Interviewer: The target is a bacterial DUF4352 domain-containing protein.

Its sequence: MRAAVTGGLFTVDLRYRNPTKDGVSVSIPVDHVSVIDDATARRYGAVKDQTGQFMAAPLENSVKADRVHAYVSPDKTQIFWFKFPAPPPGAQTVSIMLPDVAPFDGVRVQR

The starting minibinder: NYRNREPEKLTLNYKGKIVEYEGFFESEDEIDDDYKVVEYYLLDGSLLELRFEKDSDGNWILKSLLIIPQ

The two are predicted to dock like this:
């Protein structure tokens, strides 16, 4: 995982590895991913660019483009990334919430 | 902070196309020996964000190219 403030945005890069012998489709609604500032409990959703598209990848190839989506072959790894508002300078760690998995707690904010 | 630095010229192969940029190196973050994020600030102040994945032969392959305007 990468969790870093660059270019005025907080970017989280997540690795998904398919450990099985079957292909897996991974689909994550972007609005179900959030960052929580551990110090304040404030919750941040992913940001959108000037066209209204979520700054996240790989976005589903659809008109809505409201989720990241990938087919992951057996034993392959897929990177999913999301951009959020940068946490305040005093925020040392965040929690990263995703659907259907345990949250990533105590994640250091790299600055 | 680019005070005493010369910009670098970049020639990249992205999706089979050669693209060229000029800017200042900002960072390289390598994760798990097979994934890295490399960032440059372009001359206009935009952030160029490059994502590489290592293939089975050990070669870094550019998978994502993003320009974030300021």

Designer: Every structure and binding outcome here comes from computation, not measurement.

Interviewer: The first trial is R51->Y. Binder R51 forms a salt bridge with target D13 and rests on W81, close to the target's positive R2 and K83. What happens?

Designer: The modelled interaction gets much weaker, and no reliable pose emerges. Tyrosine removes the crowding of like charges, but losing the bridge to D13 probably costs more.

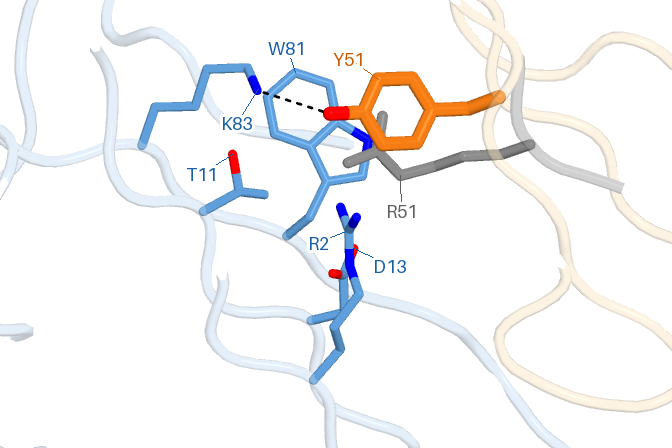
R51->Y, with the old side chain gray, the new one orange, and target R2, D13, W81 and K83 blue. These views use one predicted model apiece and draw its polar contacts as dashes; the text follows the consensus of the predictions, so the two can differ.

Interviewer: What about D29->E with I31->Y? Both original residues lie against target R2, and D29 also makes a salt bridge to it and a hydrogen bond to target Q110.

Designer: The pair is predicted to impair binding, leaving the binder's placement uncertain. Larger side chains may fit poorly around R2, though either swap could be responsible.

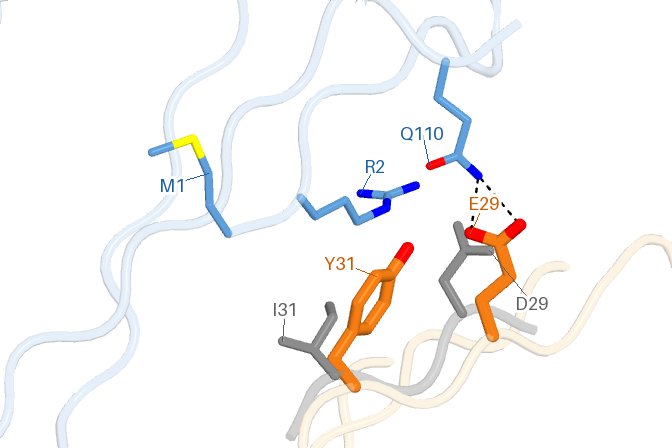
I31->Y and D29->E beside target M1, R2 and Q110.

Interviewer: And R51->L, replacing the arginine that meets target D13 and W81?

Designer: The modelled interaction becomes far weaker, with no dependable pose. Leucine could in principle lie against tryptophan, but it offers the aspartate no charged partner.

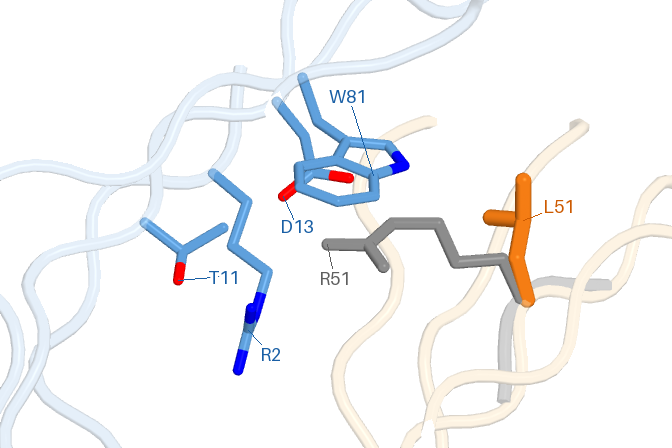
R51->L, overlaid on the earlier pose, with target R2, T11, D13 and W81.

Interviewer: Next come D29->E, Y35->F, E49->L and Q70->N. Binder D29 engages target R2 and Q110, Y35 hydrogen-bonds to target D13 and leans on I79, E49 pairs with target K83, and Q70 grazes target G7.

Designer: Together they are predicted to impair binding severely, and the new contacts cannot be trusted. Removing the tyrosine hydroxyl and the charge facing K83 could both hurt, but their effects are not separated.

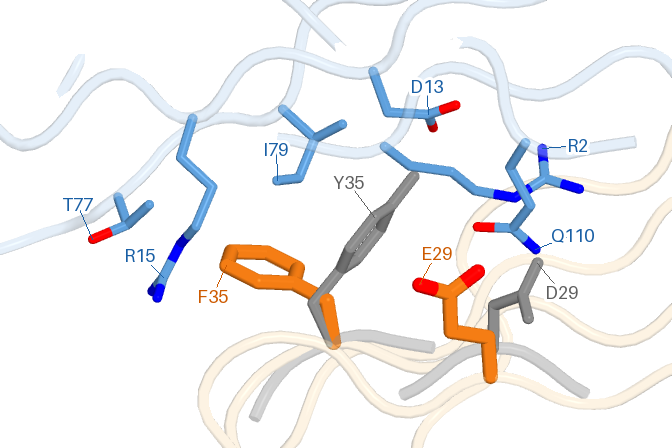
D29->E and Y35->F, overlaid on the earlier pose, with target R2, D13, I79 and Q110.

Interviewer: How do I31->V, E49->D, L66->W and Q70->R fare? On the target, the old residues meet R2, K83, W81 and, faintly, G7, respectively.

Designer: The modelled interaction gets much weaker, and the binder finds no convincing position. A shorter acid might not reach K83, or tryptophan might crowd W81.

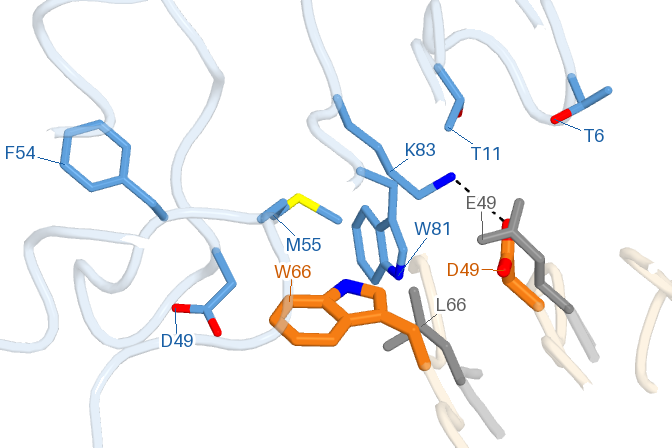
L66->W and E49->D near target T6, M55, W81 and K83.

Interviewer: What does E39->Y do? Binder E39, on the third strand, makes a salt bridge to target R2 and both touches and hydrogen-bonds to target T6.

Designer: It is predicted to improve binding greatly, and this becomes the working design. Y39 still lies against T6 but gives up both polar bonds. Elsewhere, binder I31 gains contact with target D13, and binder I68 trades target K83 for L9. A broad ring may cover the surface at T6 better than a carboxylate, which is costly to remove from water, and R2 still has binder D29 as a partner.

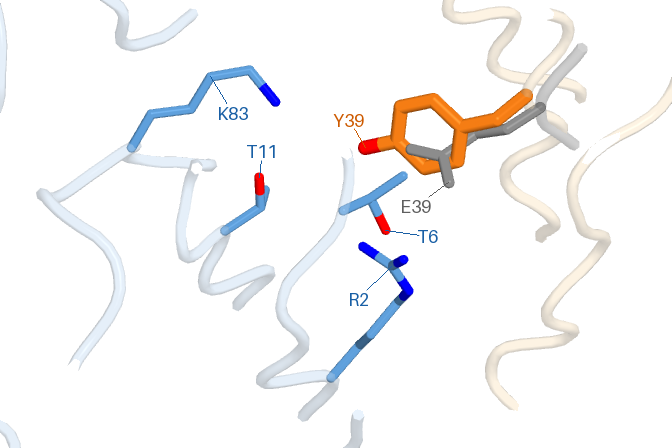
E39->Y among target R2, T6, T11 and K83.

Interviewer: On that design, what about L66->F? The leucine sits on the binder's fifth strand, against target W81.

Designer: The modelled interaction gets weaker. F66 reaches target M55 and K83 as well as W81, while binder I31 loses target D13. The larger ring may shift the sheet, so touching more residues need not mean fitting better.

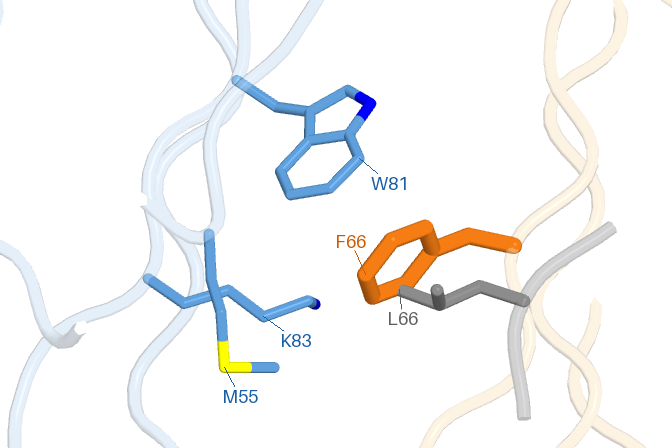
L66->F with target M55, W81 and K83.

Interviewer: Then R51->K, at the binder position facing target D13 and W81?

Designer: That swap is predicted to impair binding sharply, and it yields no trustworthy pose. Positive charge alone seems insufficient. Arginine's flat guanidinium group can pair with an aspartate while lying against an aromatic ring, a combination that tyrosine, leucine and lysine apparently cannot match here.

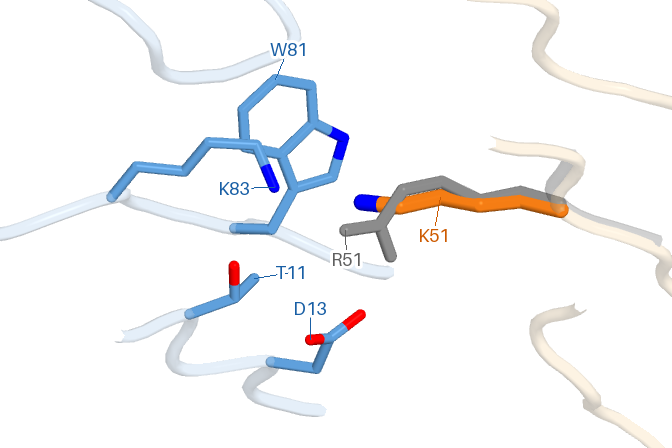
R51->K, overlaid on the earlier pose, with target T11, D13, W81 and K83.

Interviewer: Now N4->K in a loop, G23->A and E30->I on the second strand, and F52->Y on the fourth. None of the old residues consistently touches the target.

Designer: The modelled interaction gets stronger, and all four swaps join the working design. The new residues make no lasting target contact either. Binder I31 loses target D13, and binder D32 stops pressing against target R15 but keeps their salt bridge. These contacts don't explain the gain. A better-settled binder fold is possible, but no single swap can take the credit.

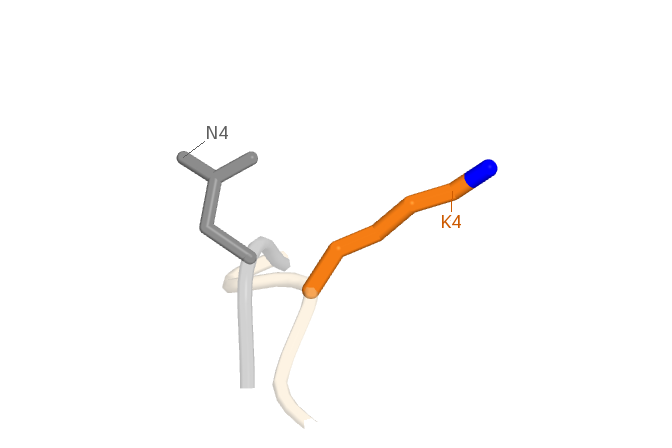
N4->K, with no target residue near enough to show.

Interviewer: What comes of Y2->R? This binder loop tyrosine has no regular partner on the target.

Designer: It is predicted to impair binding. The new arginine finds no partner either, so the contacts offer no explanation.

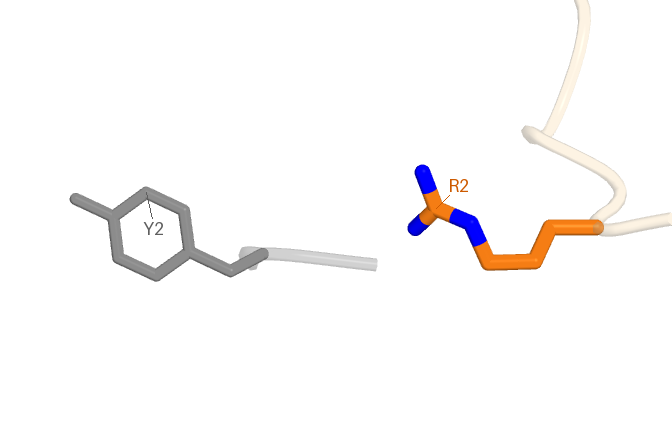
Y2->R, with the old binder overlaid on the new pose and no target residue nearby.

Interviewer: And Y2->R together with Q70->N, where the binder's terminal glutamine brushes target G7?

Designer: The modelled interaction is weaker than the working design's. Neither new residue holds a target contact. The faint touch on G7 disappears, but Y2->R alone already does harm, so that loss may matter little.

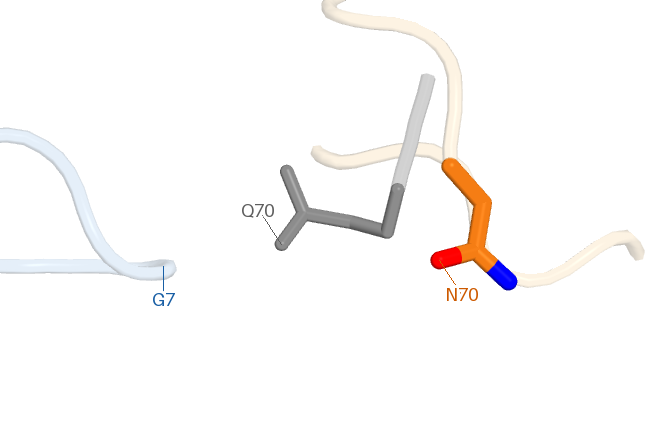
Q70->N near target G7.

Interviewer: Take D29->Y, D32->E, E53->L and I68->F. Binder D29 engages target R2 and Q110, D32 pairs with target R15, and E53 skims target T77 and I79. In this model, binder I68 lies against target L9, M55 and K83.

Designer: This set is predicted to impair binding heavily, and the arrangement of the complex is unresolved. Losing the acid beside R2 is one plausible cause, and extra bulk at position 68 is another.

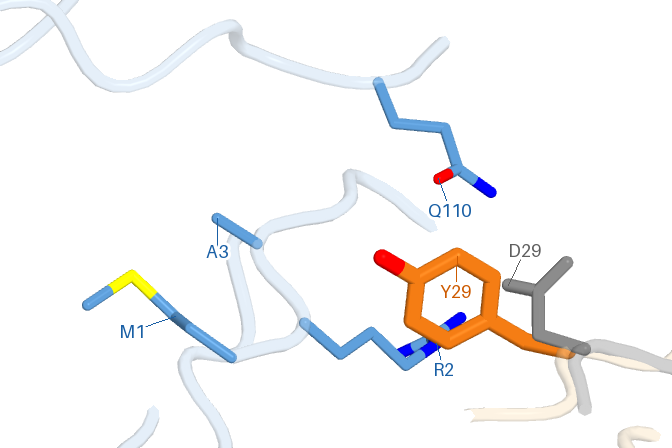
D29->Y, overlaid on the earlier pose, with target M1, R2, A3 and Q110.

Interviewer: What of G16->D, Y35->T, P69->N and Q70->N? Binder Y35 covers target D13 and I79 and hydrogen-bonds to D13. G16 has no regular contact, while P69 and Q70 just reach target Q50 and G7.

Designer: The modelled interaction gets far weaker, with no reliable pose. Threonine keeps a hydroxyl but is probably too short to do the tyrosine's job. Replacing glycine and proline could also alter the binder's loops.

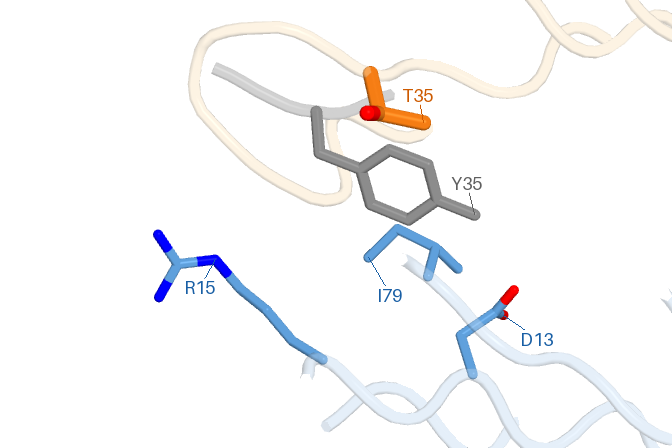
Y35->T with target D13, R15 and I79.

Interviewer: How about D32->L alone? That binder loop aspartate forms a salt bridge with target R15.

Designer: It is predicted to impair binding greatly. Leucine rests against R15 but cannot pair with its charge. Nonpolar contact seems a poor substitute for the bridge, even though binder D34 also supplies an acid for that arginine.

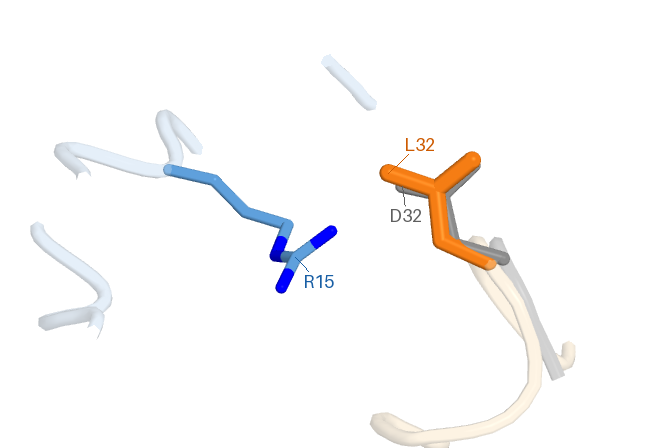
D32->L beside target R15.

Interviewer: Next is Y2->R with P7->R. Both old residues sit in the binder's opening loop, without any persistent target contact.

Designer: The modelled interaction gets stronger, and the working design takes both swaps. Neither arginine settles against the target, so the contacts leave this unexplained. Since Y2->R alone is unfavorable, P7->R appears to make the difference, but whether it helps without its companion is unknown.

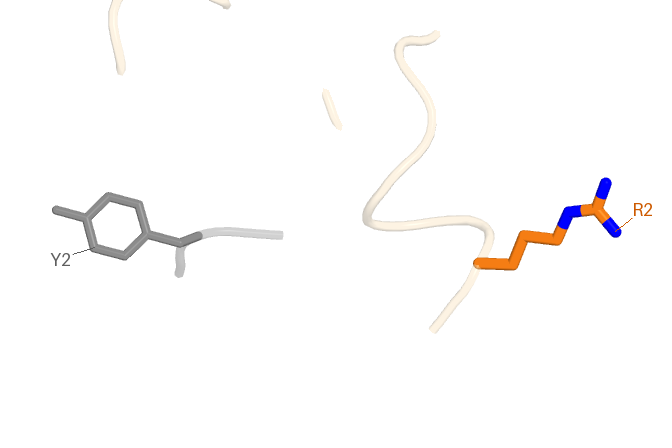
Y2->R, with the old binder superimposed on the new pose and no target residue close enough to draw.

Interviewer: What happens with D29->W, I31->E, D32->W and V37->Q? Binder D29, I31 and V37 surround target R2, with D29 also bonding to target Q110, and D32 pairs with target R15.

Designer: The modelled interaction becomes much weaker. W29 lies against target R2 and Q110, E31 against R2, and W32 against target M1, R15 and I79. Q37 touches R2 and hydrogen-bonds to it and to target D13. These contacts probably fail to repay the lost salt bridges to both arginines, and binder L66 also comes away from target W81.

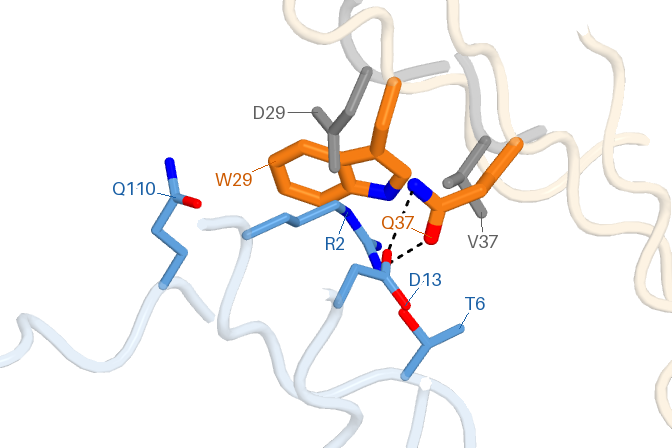
D29->W and V37->Q with target R2, T6, D13 and Q110.

Interviewer: And D29->N by itself, changing the aspartate that bridges to target R2 and hydrogen-bonds to Q110?

Designer: It is predicted to impair binding severely, leaving no credible pose. Asparagine is nearly the same size and can still form hydrogen bonds, which points to the negative charge as the important feature.

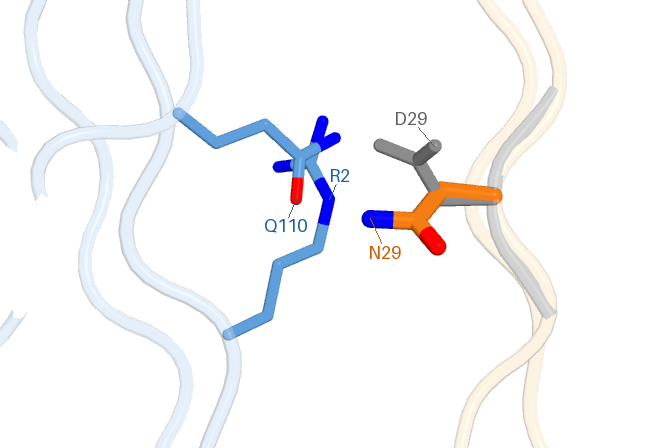
D29->N, overlaid on the earlier pose, with target R2 and Q110.

Interviewer: What about E53->Q? This glutamate on the binder's fourth strand only grazes target I79.

Designer: The modelled interaction gets weaker. Q53 has no lasting target contact. Binder I31 regains target D13 and binder Y39 gains a hydrogen bond to target K83, but binder Y35 loses both its hydrogen bond and its packing with D13. The harm may be indirect, through a shift that unseats Y35.

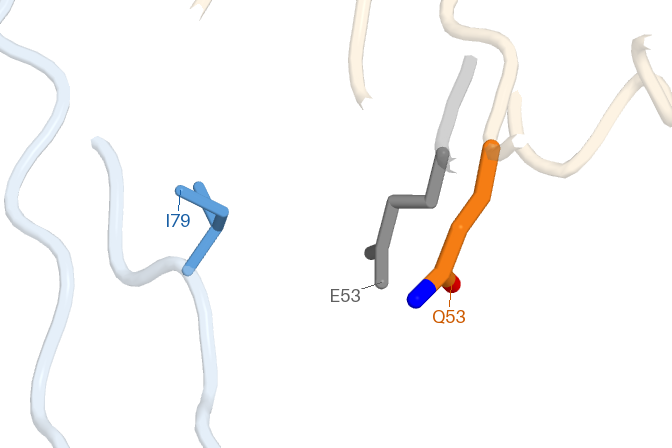
E53->Q near target I79.

Interviewer: Which design comes out best overall?

Designer: The working design carrying E39->Y, then N4->K, G23->A, E30->I and F52->Y, then Y2->R and P7->R. Its modelled interaction is much stronger than the starting design's, and its interface is predicted with confidence.

Its sequence: NRRKREREKLTLNYKGKIVEYEAFFESEDIIDDDYKVVYYYLLDGSLLELRYEKDSDGNWILKSLLIIPQ

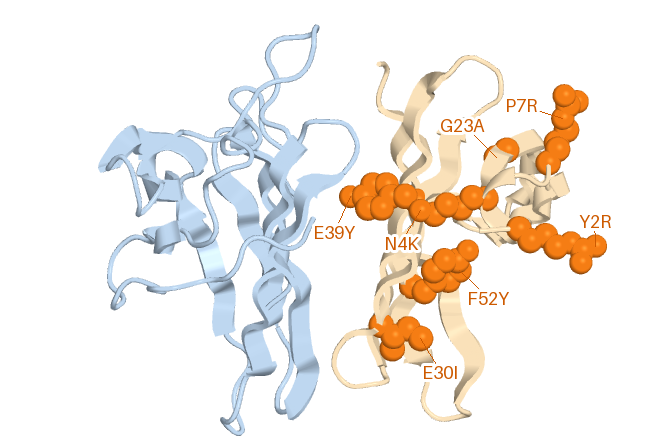
The whole final complex, with the target pale blue, the binder pale orange, and side chains that differ from the start as orange spheres.

Interviewer: So what does this target want from a binder?

Designer: The predictions favor acids facing its positive residues: binder D29 at target R2, D32 and D34 at target R15, and E49 at target K83. Single swaps support D29 and D32, whereas E49 changes only alongside other swaps and D34 is untested. Target D13 is best served by binder R51, which also rests on target W81, and by binder Y35, which also covers target I79.

Around those polar pairs, the favored design has tyrosine at binder position 39, joining L47 against target T6. Medium-sized aliphatic side chains fill the rest, with binder I31 and V37 against target R2, L66 against W81, and I68 against L9 and M55.

The predictions argue against replacing binder R51, even with lysine, neutralizing D29, D32 or E53, or enlarging L66 to an aromatic residue. Swaps away from the interface can help or hurt for reasons the contacts don't reveal. At the interface, the predictions favor an aromatic ring over target T6 while the target's charged residues keep their partners.